# Fitting a Minibinder to the Strand Edge of an ASCH Domain

An exposed β-strand poses a double chemical problem. Its backbone needs precisely placed hydrogen-bond partners, while the nonpolar and charged side chains around it each need suitable neighbors. Here the strand belongs to an ASCH domain-containing protein from Sphingomonadales.

Target sequence: MADRLLAFVLGGSKRATCWSVADGQQTQLGKKMVVLDGFGKPRAVVETVELEQRRFCDVDWQFALDEGEGDRALEDWRRGHQNYFARNGGFDPEMMLWCERFRLVEVIGD

Starting minibinder, 85 residues: MRFKPDEVLDVMIRAGRVMLLVRLEDGEVYAVRLLGRSSGARPSVEEQARAFEGFIEYLARSGEFSDEFIEELRRRVREVFERAR

Backbone model:
């Protein structure tokens, strides 16, 4: 699973992520993250370039596309996230999400 | 380019996500982790445990860290994963 998401980041199609505000702020503008592959080897550095709070119901299709996780329509993104949040702390269409965009800073070789 | 942490600042878990905070020799602080989906299955505790053990081996094989440093990091990582299970 993690190797597939890493491939999307390396390929440029995944440049966003989100999580419940109830889980706390996990990054800040300019923060760098080293992404491991499934064997624990560092493969990429990404940097937070946008970070904002939005209601779940206010997330738009461009953000869902930027998450790059294979959703084909906003309704698919909404259904998948609703199911996830319902299993993990509860779902409310007005719940607040941290919405992050990041850029690929570096590919770590060999 | 090799990834070369100078200091491990913290090992933590929050909402099922394990993260290692490191400082590199330029003084900058990085988070180290696996990616997970925002809409579903984040990496399991076991996937994360395997990845962080692999990362510790990656550091150990570099030859740039004392055995004491590696074993202490391994202990701290194991403690975090024991709490997560």
């Amino acid at each position: 699973m993690a190797d597939r998401l890493l491939a999307f980041v390396l390929g440029g199609s995944k440049r966003a992520t989100c999580w419940s505000v109830a889980d706390g702020q996990q990054t800040q503008l300019g923060k760098k993250m080293v992404v491991l592959d499934g064997f624990g080897k560092p493969r990429a550095v990404v940097e937070t370039v946008e970070l904002e709070q939005r209601r779940f119901c206010d997330v738009d299709w461009q953000f869902a596309l930027d998450e790059g996780e294979g959703d084909r329509a906003l309704e698919d993104w909404r259904r998948g996230h609703q199911n996830y949040f319902a299993r993990n702390g509860g779902f409310d269409p007005e719940m607040m999400l941290w919405c992050e965009r990041f850029r690929l800073v570096e590919v770590i070789g060999d | 380019m090799r990834f070369k942490p100078d200091e491990v600042l913290d090992v933590m878990i929050r909402a099922g996500r394990v993260m290692l905070l490191v400082r590199l020799e330029d003084g900058e602080v990085y988070a180290v982790r696996l990616l997970g989906r925002s809409s579903g299955a984040r990496p399991s505790v076991e996937e994360q445990a395997r990845a962080f053990e692999g990362f510790i081996e990656y550091l150990a094989r570099s030859g740039e860290f004392s055995d004491e440093f590696i074993e202490e990091l391994r202990r701290r990582v194991r403690e975090v994963f024991e709490r997560a299970r």

All structures and binding effects below are computed estimates that await experimental confirmation. Each step makes a pair of mutations in the parent sequence, meaning the best binder so far.

## The paired strands and their flanks

Step 1 makes L21E and Y30T, and the prediction is that binding weakens greatly. Binder Tyr30, on strand 3, lies against target Lys32, Val34 and Val45, while binder Leu21, on strand 2, only grazes target Lys31. Neither replacement keeps a steady contact. The binder shifts, losing interactions that include its Glu28 salt bridge to target Lys32. Removing the broad aromatic ring is a plausible cause, although the new charge may contribute.

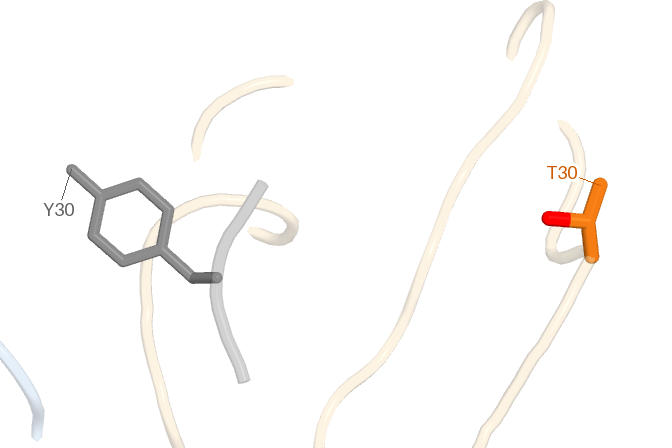
Binder Y30T, with the old binder laid onto the new pose, the old side chain gray and the new orange; target residues, blue in other close-ups, are too distant to be drawn. These views use one predicted model apiece and draw its polar contacts as dashes; the text goes by what most predictions agree on, which may be fewer bonds.

In terms of predicted binding, step 2, R37Y with G54Y, is a setback. Binder loop residue 37 still rests on target Met1 and Leu5, but tyrosine trades the salt bridge with target Glu69 for simple packing. On binder helix 1, Tyr54 gains contact with target Phe39. Added aromatic surface is evidently not enough, and either mutation could carry the cost.

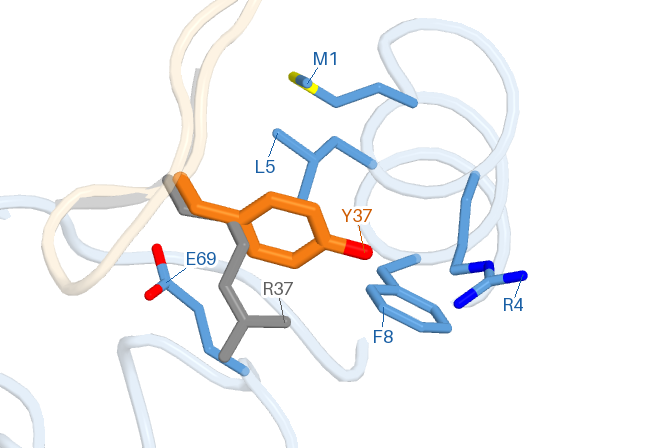
Binder R37Y with target Met1, Arg4, Leu5 and Glu69.

For step 3, F3A with F55S, computed binding goes down sharply. In the parent sequence, loop residue Phe3 covers target Val34 and Pro42, and helix residue Phe55 covers target Leu36, Gly40 and Pro42. The variant cannot be placed reliably, so its contacts are unknown. Presumably the small replacements leave too much of this nonpolar patch uncovered.

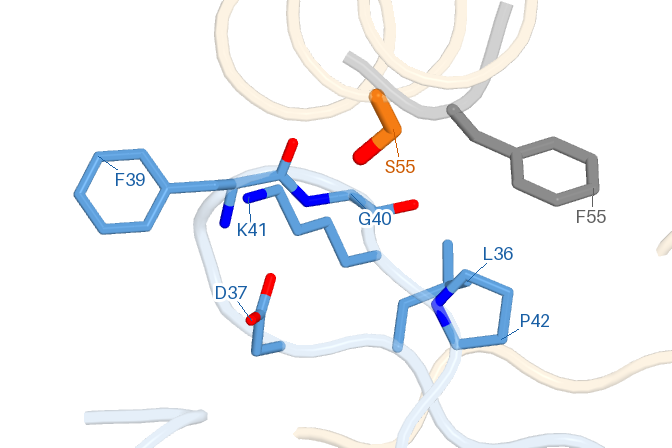
Binder F55S, laid onto the earlier design's pose, with target Leu36, Gly40 and Pro42.

R33N and S38A, in step 4, are expected to make the binder neither tighter nor looser. Binder Asn33, on strand 3, loses packing against target Met33 but keeps the backbone hydrogen bonds to target Val34 and Leu36. In the binder loop, Ala38 gives up hydrogen bonds to target Glu67, Glu69 and His81 and simply rests on Glu69. The serine's bonds thus appear dispensable.

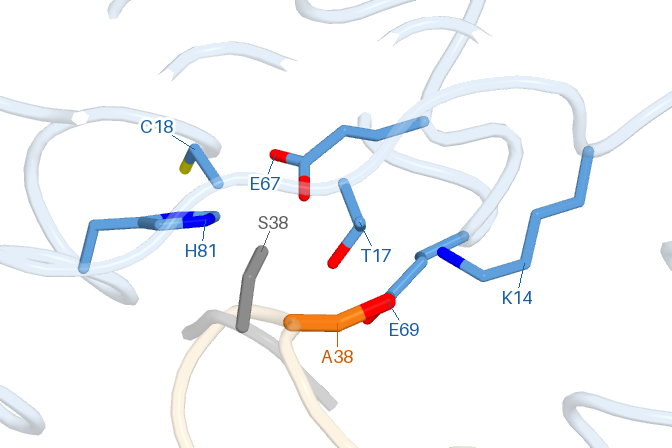
Binder S38A with target Glu67, Glu69 and His81.

Once step 5 introduces R17H and A51G, the modelled binder becomes weaker. His17, on binder strand 2, brushes target Gln26, where arginine had no stable contact. Gly51, on helix 1, loses alanine's light touch on target Leu36 and Asp37, and binder Arg14 loses its hydrogen bond to the target Gln25 backbone. Glycine may also destabilize the helix. The starting design remains the parent sequence.

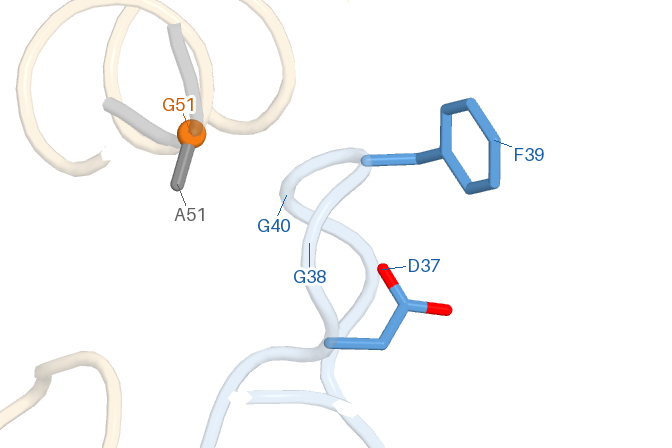
Binder A51G with target Asp37, Gly38, Phe39 and Gly40.

Once R33I and G40T are made in step 6, the predicted interaction is strengthened. Binder Ile33 keeps the strand pairing and contacts target Val35 as well as Met33; its β-branched, nonpolar side chain suits both a strand and these neighbors. Binder loop residue 40, which as glycine only skims target Tyr84, now packs against target His81 and Tyr84 and makes a backbone hydrogen bond to target Arg87. Either gain may outweigh the hydrogen bonds lost at binder Ser38. Both mutations are carried forward.

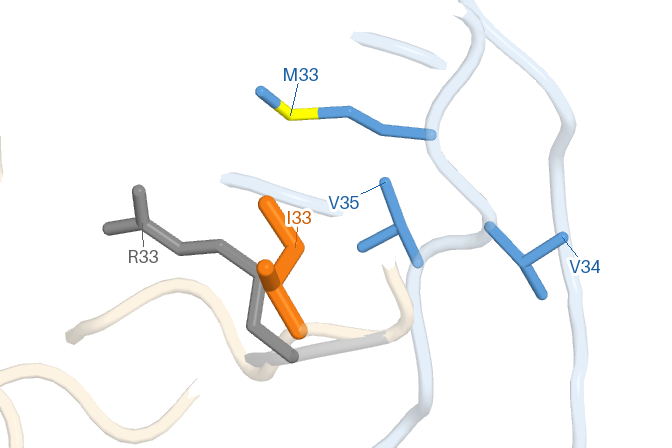
Binder R33I with target Met33, Val34 and Val35.

## The helix face and its rim

Step 7 makes A15G and F55L, and the expectation is that binding strengthens. Binder loop residue 15 retreats from packing on target Asp23 to a glancing contact, while binder Leu55 reaches the same target Leu36, Gly40 and Pro42 as phenylalanine. Elsewhere, binder Met1 meets target Ile108, binder Phe3 regains target Pro42, lost in step 6, and binder Gly36 forms a backbone hydrogen bond with target Leu5. The pair may let the whole binder settle more closely. Both mutations join the parent sequence.

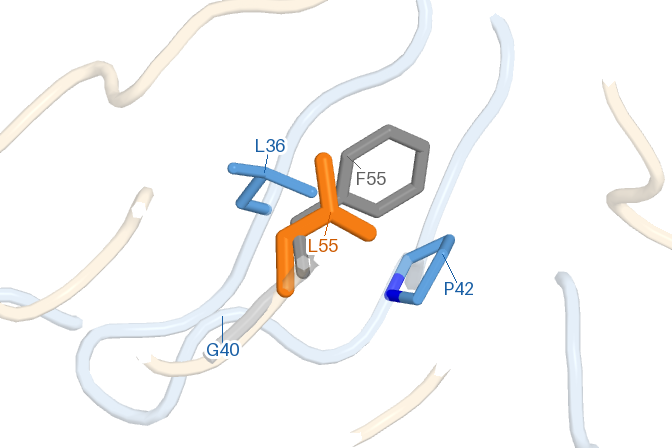
Binder F55L with target Leu36, Gly40 and Pro42.

In terms of computed binding, step 8, E28L with Y58W, is neither a gain nor a loss. On binder strand 3, Leu28 gives up the salt bridge to target Lys32. On helix 1, Trp58 lies against target Lys41 and Pro42, as tyrosine does. Unless the effects cancel, neither the salt bridge nor the larger ring matters much. The parent sequence is retained.

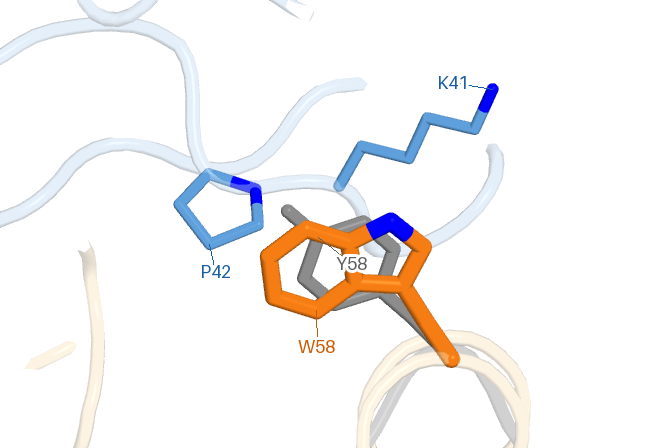
Binder Y58W with target Lys41 and Pro42.

With F3L and R14F, in step 9, predicted binding stays put. Binder Leu3 preserves the packing against target Val34 and Pro42, suggesting that this position needs nonpolar reach more than aromaticity. Phe14, on binder strand 1, rests on target Gln26, which arginine hardly reaches, but brings no evident benefit. Neither mutation is kept.

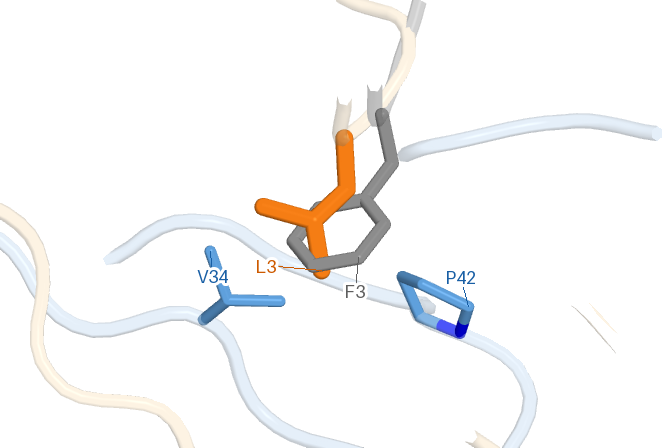
Binder F3L with target Val34 and Pro42.

M19W and A51S, in step 10, are predicted to make a far looser binder. On binder strand 2, Trp19 turns a faint contact with target Gln26 into packing. Binder Ser51 hydrogen-bonds to the target Asp37 backbone and presses on target Gly38, where alanine sits lightly. However, binder Gly36, Arg37 and Thr40 lose backbone hydrogen bonds to target Leu5, Arg4 and Arg87, respectively. The local gains may come at the price of unseating that loop.

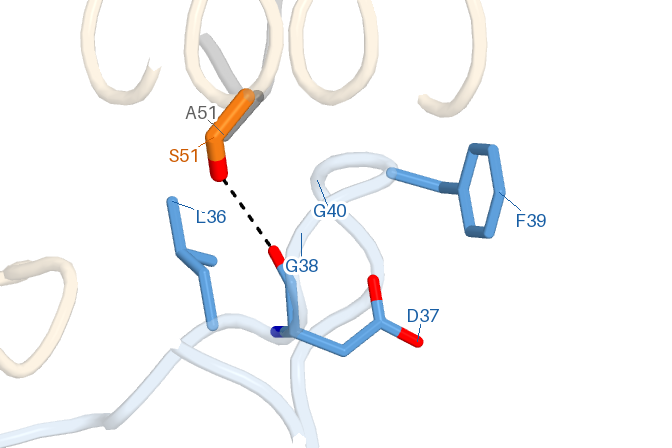
Binder A51S with target Leu36, Asp37, Gly38, Phe39 and Gly40.

## The loop after strand 3 and the surrounding contacts

Once step 11 introduces L35D and R37D, the binder becomes weaker in the model. Binder Leu35 spans target Leu5 and Val35, whereas aspartate reaches only Leu5. Binder Asp37 stays against target Met1 and exchanges a backbone hydrogen bond to target Arg4 for packing. Placing a carboxylate among nonpolar groups costs hydration energy, which makes position 35 the likelier source of the loss.

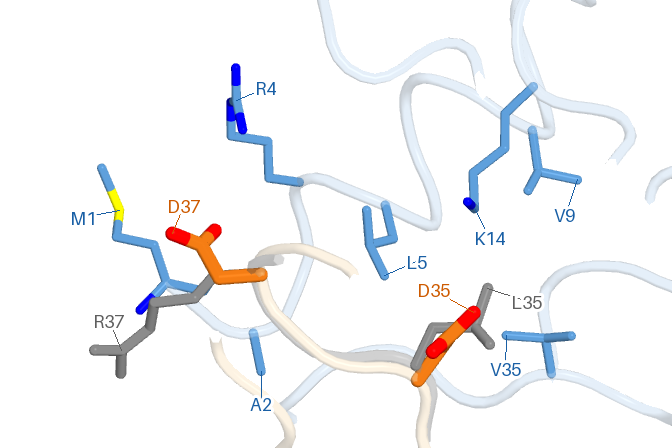
Binder R37D and L35D with target Met1, Arg4, Leu5 and Val35.

Once R14I and R37K are made in step 12, the computed interaction is preserved. Binder Ile14 replaces arginine's marginal contacts with packing on target Gly24 and Gln26 and a backbone hydrogen bond to Gln26. Binder Lys37 loses its hold on target Met1 and Arg4, merely brushing Arg4 and Leu5. These changes may offset each other or may both be minor. The parent sequence stands.

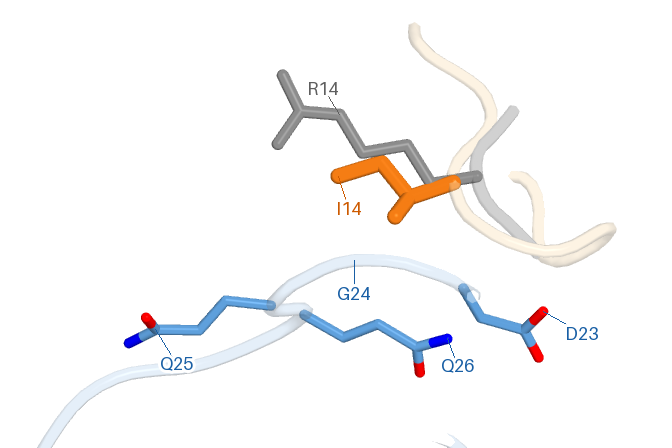
Binder R14I with target Asp23, Gly24, Gln25 and Gln26.

Step 13 makes R50V and L55M on helix 1, and the prediction is that binding is essentially unchanged. Binder residue 50 scarcely meets target Gly38 in either form. Binder Met55 keeps target Leu36 and Gly40 but lets go of Pro42. A flexible hydrophobic side chain seems adequate here, though the pair is not adopted.

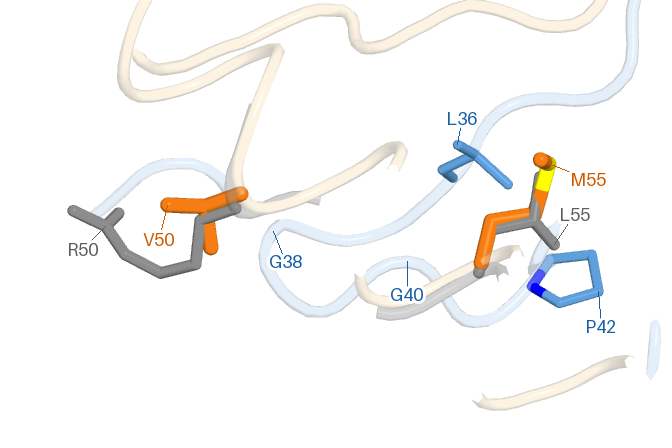
Binder L55M and R50V with target Leu36, Gly38, Gly40 and Pro42.

In terms of modelled binding, step 14, F3V with R42Y, is a large loss. Binder loop residue Arg42 forms a salt bridge with target Asp23, hydrogen-bonds to target Tyr84 and lies against Tyr84 and Asn88; tyrosine only grazes target Gln26 and Tyr84. Binder Val3 loses firm contact with target Val34 and Pro42, and binder Met1 detaches from target Val45 and Glu106. Valine may be too short where leucine suffices, but both sites are disrupted and their costs cannot be separated.

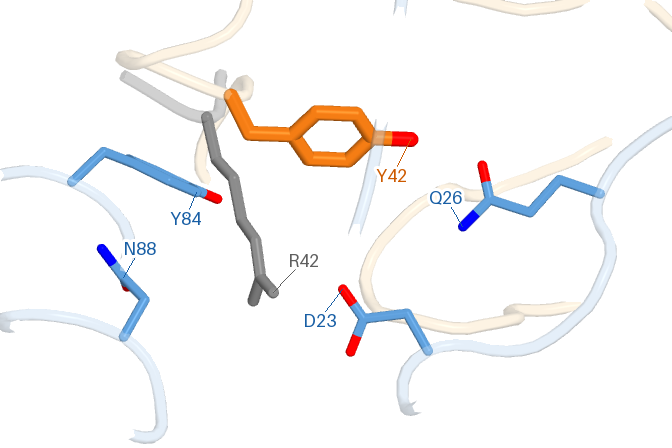
Binder R42Y with target Asp23, Gln26, Tyr84 and Asn88.

For step 15, R37E with Y58F, expected binding holds level. Binder Glu37 keeps the backbone hydrogen bond to target Arg4 and packs there instead of on target Met1. Binder Phe58 covers target Lys41 and Pro42 without tyrosine's hydroxyl. The tolerated charge reversal adds to the suspicion that L35D causes the loss in step 11. Neither mutation is carried forward.

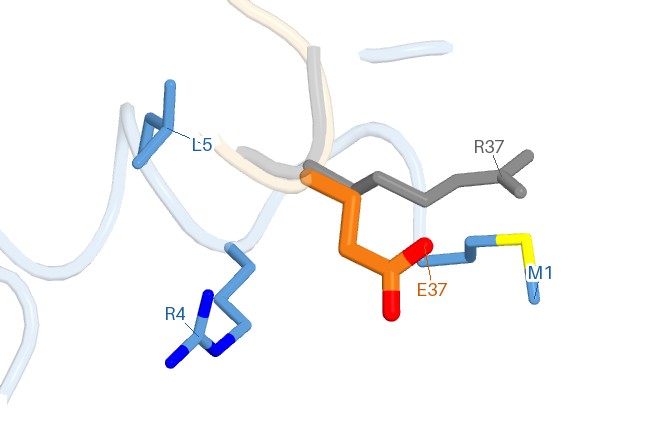
Binder R37E with target Met1, Arg4 and Leu5.

L35Q and R50H, in step 16, are predicted to make the binder looser than the parent sequence. Binder Gln35 keeps target Val35 but loses Leu5, and the adjoining binder Gly36 and Arg37 lose their backbone hydrogen bonds to target Leu5 and Arg4. Binder His50 remains peripheral, near target Gly38 and Phe39. As with aspartate, a polar residue at position 35 seems a poor substitute for leucine between these nonpolar neighbors.

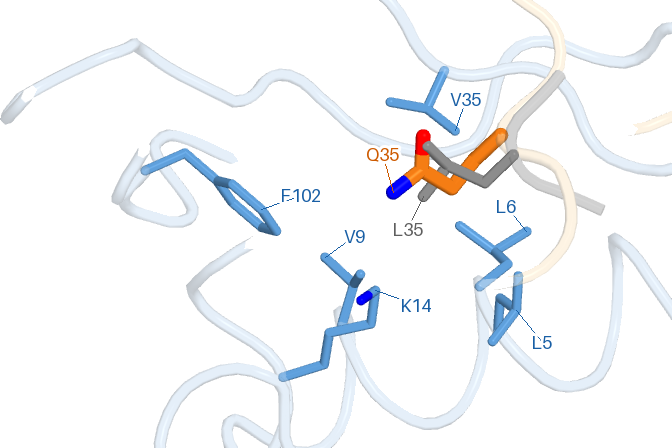
Binder L35Q with target Leu5, Leu6, Val9 and Val35.

## The interface as a whole

The best design is the one from step 7, carrying A15G, R33I, G40T and F55L. It is predicted to bind far better than the start, and its interface is modelled with confidence.

Final sequence: MRFKPDEVLDVMIRGGRVMLLVRLEDGEVYAVILLGRSSTARPSVEEQARAFEGLIEYLARSGEFSDEFIEELRRRVREVFERAR

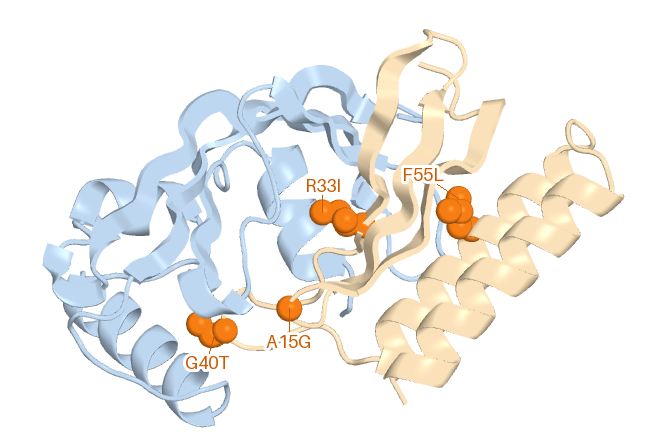
The whole final complex, with the target pale blue, the binder pale orange and side chains that differ from the start as orange spheres.

The predictions favor a binder whose residues 31 and 33 pair with the backbone of target Lys32, Val34 and Leu36, with nonpolar packing all around. That packing comes from binder Tyr30, Val32, Leu35 and Phe52, phenylalanine or leucine at position 3, leucine or methionine at 55, and an aromatic ring at 58. Toward target Tyr84, they favor binder Thr40, tested only alongside Ile33, and Arg42, which also reaches target Asp23.

Binder positions 14, 28 and 50 appear more permissive, and 37 accepts either charge. Because every mutation has a partner, the cautions are inferences too: the predictions favor keeping alanine at 51 and avoiding short side chains at 3, 30 and 55, polar ones at 35, and new contacts gained at the expense of the loop's backbone hydrogen bonds.